Mutating a minibinder against kinesin light chain

The target is kinesin light chain from Rotaria sordida, possibly a single domain of it: MDEYSKALEFYEKDLEITTKALPSNHPSLATSYNNIASTYKDINDYSKALEFYDKALKIREKALPLNHPDLAVSYNNMGTVHFSMGDYSTALEYSKNGFGIIKQVLPPNHPDLAITVSAKNSRTLKNSFSKFRNL

The starting design is a minibinder of 71 residues: DDDDDDDDDDDNNEIKKELVELAGEFIEFKEERVEEMKGSGDGGSELSKKVLEFFDAQSELLLALFEKFNQ

The two are predicted to dock like this:
Amino acid sequence: MDEYSKALEFYEKDLEITTKALPSNHPSLATSYNNIASTYKDINDYSKALEFYDKALKIREKALPLNHPDLAVSYNNMGTVHFSMGDYSTALEYSKNGFGIIKQVLPPNHPDLAITVSAKNSRTLKNSFSKFRNL
Amino acid sequence: DDDDDDDDDDDNNEIKKELVELAGEFIEFKEERVEEMKGSGDGGSELSKKVLEFFDAQSELLLALFEKFNQ
């Protein structure tokens, strides 16, 4: 509780400074909005979380190419809030949209881009996927 | 009082179908990229770091959805 309140106080102060110093579409502003939104999600203020994630997404949509990974993360962020609200259909839609962007960043037949796959989350997801398919 | 439980079952089945399709495609996509990385030997680029961030976030969301629909 006090840790989240201090984090919000810090991020809101950072946002105040950033909005005075930078143009309204600067990428650092999107980062500030994401940090605030993530903290609001952690304290279950989903209305505020959506508001600030949407602000970050809007900046990124104007500033970045359509196939940029940061856009995919922004879509996934919106999906996580909708999941927490119980809006699972919308959460899936955002998840699909983010993945669609990543498929354009890393087309399946292009070995020119190399990535490191997170083994922790991949193994856990495979286990849950297998359990779901076997029910 | 109307019985609308049948409509809720259909919607849940559609969500489950979409979840299974998305997760399956996503797992295959990640595995293919690991194979390509072994062939190239470079996984430290800034683009790779941002894609990895997305993979972690997407995996968390899909896992949470699976846990909800496994209950």

The site is a largely helical surface of the target. In the starting design, binder helix 1 lies along target L92, K96, F99 and K103 and also reaches L125, F129 and F132. Helix 2 runs from target P69 and V73 toward F83 and Y88. All structures and binding effects described here are computed, and none has been measured. Each mutant is built on, and compared with, the best design so far, called the working design.

With F29E/F54M/D56N, predicted binding is much weaker. Binder F29 lies against target F99, I102, K103 and L106, and glutamate keeps only F99 and K103. Methionine at 54 gives up target V73, G98 and F99 while reaching P69 and V105. Binder N56 adds a hydrogen bond to target N121, but this probably cannot repay the loss of aromatic rings from a hydrophobic patch.

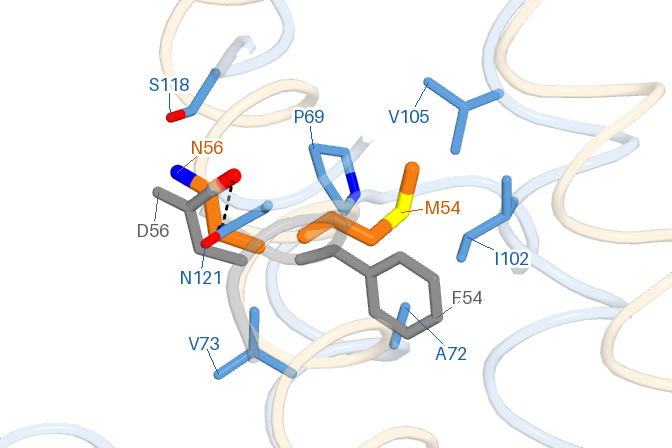
F54M and D56N near target A72, V73, I102 and N121, with old side chains in gray, new ones in orange and target residues in blue. Throughout, dashed lines are the polar contacts of just the one model drawn; some don't hold up in repeat predictions, and the text doesn't count them.

L19W/F66L leaves predicted binding essentially unchanged. Binder L19 touches target L92, and the larger tryptophan extends to L125, F129 and F132 as well. Leucine at 66 lets go of target L125 and F129, so one side chain may be covering what the other vacates. The starting design remains the working design.

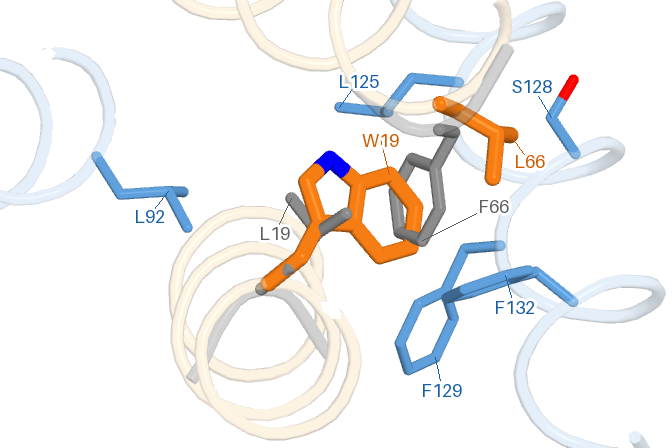
F66L and L19W with target L92, L125, F129 and F132.

The mutant F55L/D56A/L61I is a poorer predicted binder. Binder F55 loses its contact with target I115 on becoming leucine, while D56 had little contact to lose. L61 spans target G79, T80 and F83, whereas isoleucine, which branches closer to the backbone, reaches only T80. Thinner hydrophobic packing is a plausible cause.

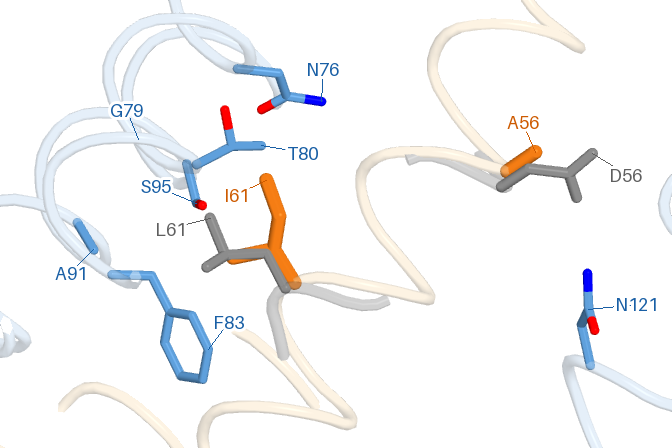
L61I and D56A with target G79, T80, F83 and N121.

For E25S/F66H, predicted binding is improved. Serine at 25 still touches target F99 but gives up the salt bridge to K103. Binder F66 rested against target L125, S128, F129 and F132, and histidine makes no lasting contact. These losses do not explain the gain, although they suggest that neither interaction is essential. This mutant becomes the working design.

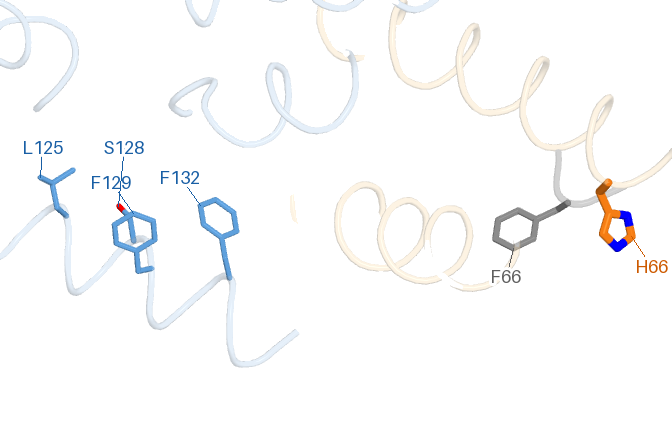
F66H with target L125, S128, F129 and F132.

E36R/L61N/L65I is far less likely to bind, by the model. Arginine at 36 gains contacts with target L113 and V117 and a hydrogen bond to the A114 backbone, and the binder shifts. Meanwhile, asparagine at 61 replaces the leucine's packing with a hydrogen bond to target T80, and isoleucine at 65 keeps F83 but loses Y88 and L92. The new polar contacts appear to be a poor exchange for that nonpolar surface.

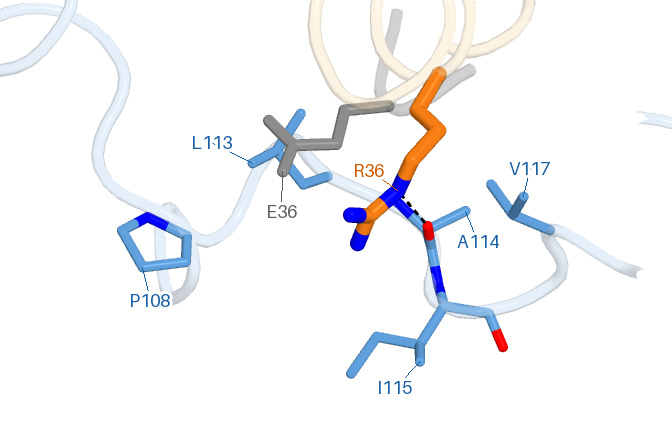
E36R with target L113, A114 and V117, the old binder overlaid on the new pose.

F54N/Q58M greatly reduces predicted binding. The model cannot place this mutant reliably, so only the old contacts can be read. Binder F54 nestled among target A72, V73, G98, F99 and I102, and Q58 hydrogen-bonded to S95. Asparagine cannot offer the ring's nonpolar surface, and methionine cannot reproduce the glutamine's hydrogen bonds.

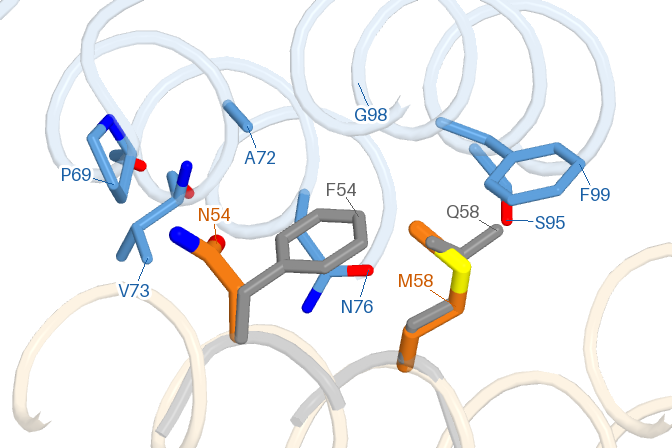
F54N and Q58M laid onto the earlier pose, with target A72, V73, S95 and F99.

Predicted binding is about the same for F29Y/D42F/Q58M. Tyrosine at 29 preserves the ring's contacts with target F99, I102 and K103 and adds hydrogen bonds to the backbone of I102 and L106. Phenylalanine at 42 trades a hydrogen bond to target N109 for contact with L106, and methionine at 58 leaves S95 for F99. Q58M can thus be tolerated, at least in this company. The mutations are not carried forward.

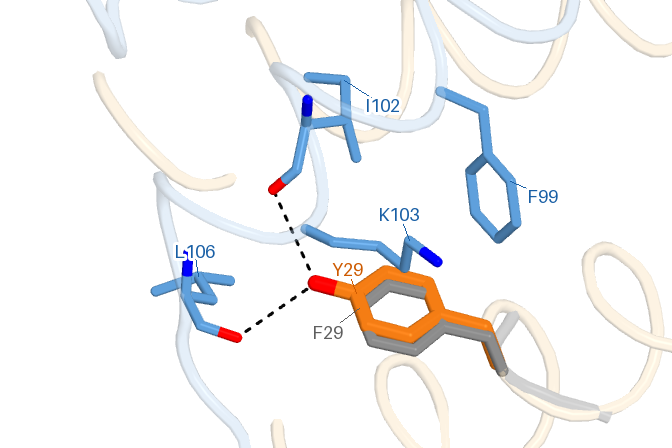
F29Y with target F99, I102, K103 and L106, the old binder overlaid on the new pose.

S45N/K68D is markedly inferior by the score. Binder position 45 is in the loop and has no stable target contact before or after. K68 lies against target Y88, and aspartate keeps that contact, hydrogen-bonds to it and also touches F83. The contacts do not account for the drop, a reminder that extra interactions need not make a better design.

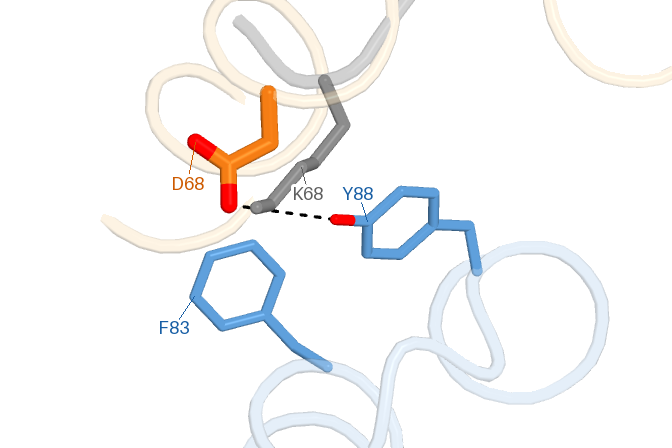
K68D with target F83 and Y88, the old binder overlaid on the new pose.

With L22Y/F29M, predicted binding falls sharply, and no dependable placement emerges. Binder L22 fitted against target S95, K96 and F99, where tyrosine may be too bulky. Methionine at 29 removes the flat ring that covered target F99, I102 and K103. Both mutations disturb the packing around F99, and their effects cannot be separated.

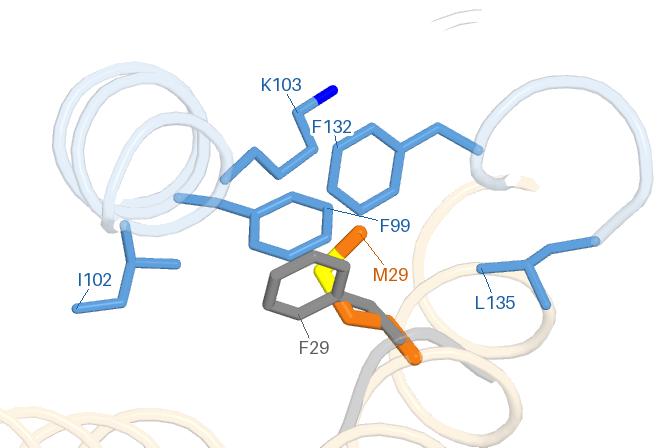
F29M laid onto the earlier pose, with target F99, I102 and K103.

E18Y/L61M is a much poorer predicted binder, and its position on the target is uncertain. Binder E18 only grazed target L92 and K96, though tyrosine removes a negative charge near that lysine. Methionine at 61 stays hydrophobic, but its flexible chain may fit target G79, T80 and F83 less well than leucine does.

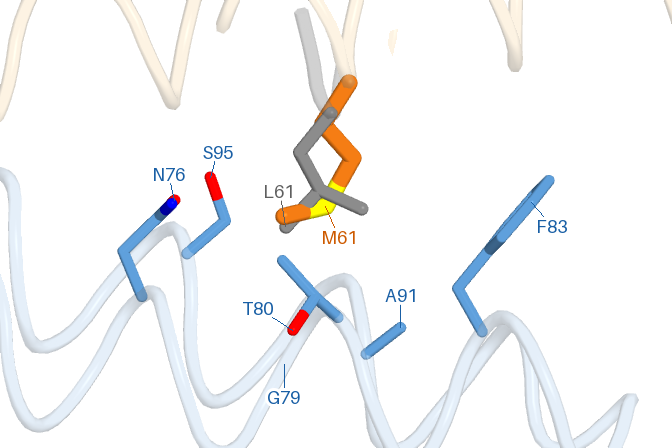
L61M laid onto the earlier pose, with target G79, T80 and F83.

For L61F/L62K, predicted binding is far weaker, again without a trustworthy model of the complex. Phenylalanine may be too large for the space that binder L61 fills beside target G79, T80 and F83. L62 made only glancing contact with target S95, but a lysine there could disturb the packing between the binder's own helices.

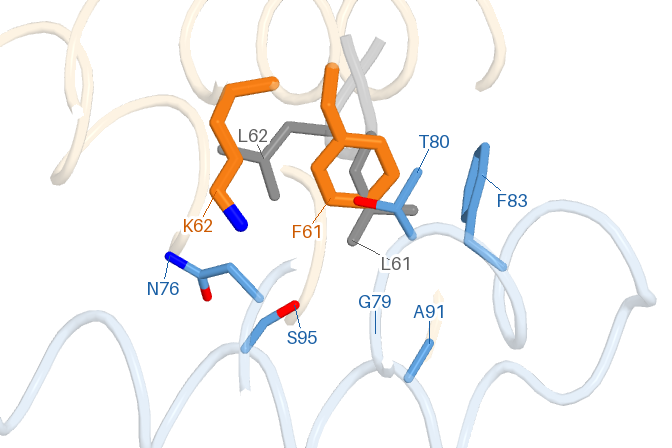
L61F and L62K with target G79, T80, F83 and S95.

M37I/A57M/Q58I makes predicted binding stronger. The binder shifts, and position 37, which had no persistent contact in the working design, now meets target P108, as does binder S40. Methionine at 57 reaches target V73 in place of a backbone hydrogen bond to N76. Isoleucine at 58 rests against target S95 where glutamine hydrogen-bonded to it. Added nonpolar contact on both helices may explain the gain, though no single mutation can be credited. The working design now carries these mutations along with E25S/F66H.

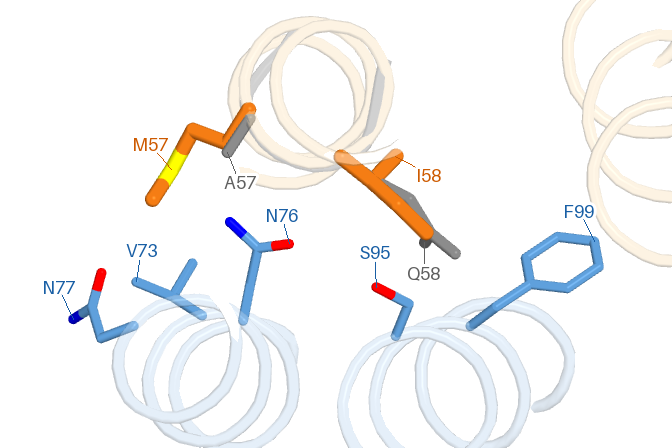
Q58I and A57M with target V73, N76 and S95, the old binder overlaid on the new pose.

By the model, L47T/F54N is much less likely to bind. Binder L47 covers target P69 and V105, while the shorter threonine just brushes V105. Asparagine at 54 hydrogen-bonds to target N76 and the backbone of P69 and V73, but loses G98 and F99. The binder moves, and its R33 and I37 lose their hold on target V105, P107 and P108. Weakening neighboring hydrophobic contacts together may be what costs so much.

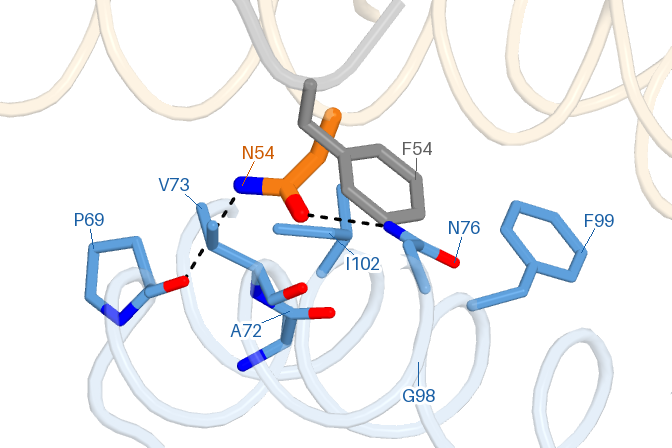
F54N with target P69, V73, N76 and F99.

E31K/F54N/S59D leaves predicted binding roughly unchanged. Binder positions 31 and 59 make no sustained target contact in either form. Asparagine at 54 again hydrogen-bonds to the backbone of target P69 and V73 and touches I102. In the shifted complex, binder F55 also meets target I102 and M57 meets N76, which may compensate for the missing ring. F54 is therefore replaceable in some settings, but the working design stays as it is.

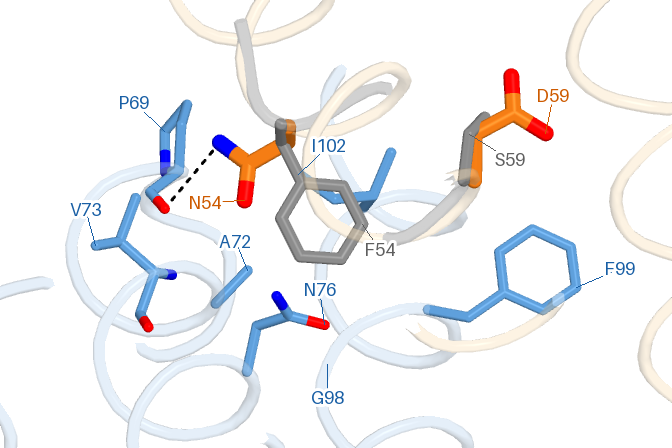
F54N and S59D with target P69, V73, N76 and I102.

Predicted binding is greatly reduced for E31D/E35W/L62H, which the model cannot dock with confidence. Binder E31 had no regular target contact, E35 only skimmed target L113 and V117, and L62 skimmed S95 and F132. Such light contacts do not explain the result. Aspartate's low helix propensity or a polar histidine between the binder's helices might contribute.

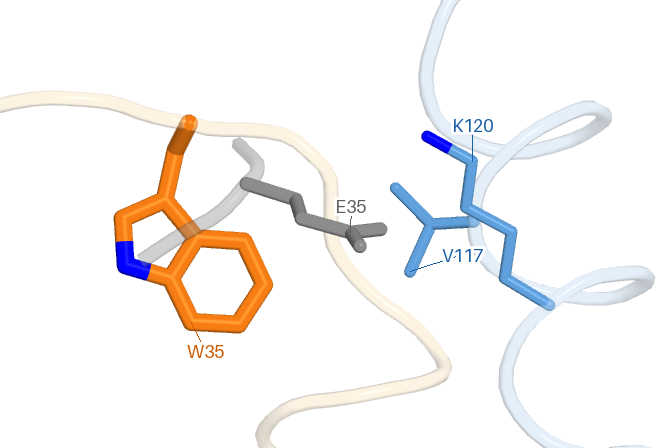
E35W laid onto the earlier pose, with target V117 and K120.

R33G/F54N is far inferior by the score. Binder R33 hydrogen-bonds to the backbone of target V105 and lies against P107. Glycine does neither and may also loosen helix 1. Asparagine at 54 makes the same contacts as in the preceding mutant, but here the binder shifts so that its I37, S40 and D42 all leave target P108. This suggests that losing the ring is costly when the grip on this loop also goes.

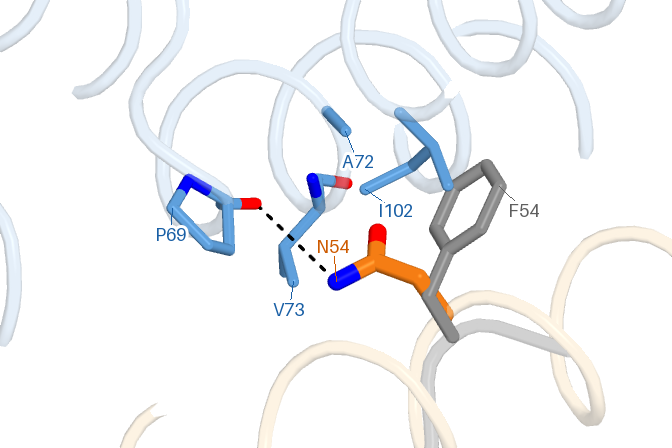
F54N with target P69, A72, V73 and I102, the old binder overlaid on the new pose.

The best design overall is E25S/M37I/A57M/Q58I/F66H, a far better predicted binder than the start, with a confidently modelled interface: DDDDDDDDDDDNNEIKKELVELAGSFIEFKEERVEEIKGSGDGGSELSKKVLEFFDMISELLLALHEKFNQ

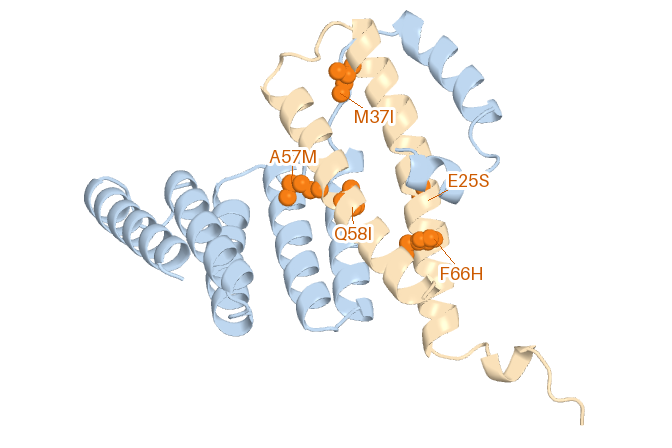
The final complex, with the target in pale blue, the binder in pale orange and side chains that differ from the start as orange spheres.

The predictions favor a binder that covers the target's hydrophobic patch around V73, F99 and I102. Binder L22, F26, F29 and F54 converge on target F99. Position 29 seems to want an aromatic ring, either phenylalanine or tyrosine. Phenylalanine is the safest choice at 54, since asparagine holds level in only one combination. Nonpolar side chains at 57 and 58 extend the packing to target V73 and S95.

On one side of this patch, the predictions favor R33, I37 and L47 in the binder, against target V105, P107, P108 and P69. On the other, they favor leucine at 61 and 65 against target F83 and its neighbors. Binder E18 and K50 add salt bridges to target K96 and D70, whereas the salt bridge from 25 and the phenylalanine at 66 appear dispensable.

The changes to avoid are replacing L61, enlarging L22, removing the ring at 29, putting glycine at 33 or polar residues at 62, and generally trading hydrophobic packing for hydrogen bonds. Because the mutations were tested in combination, each of these preferences is an inference from the predictions.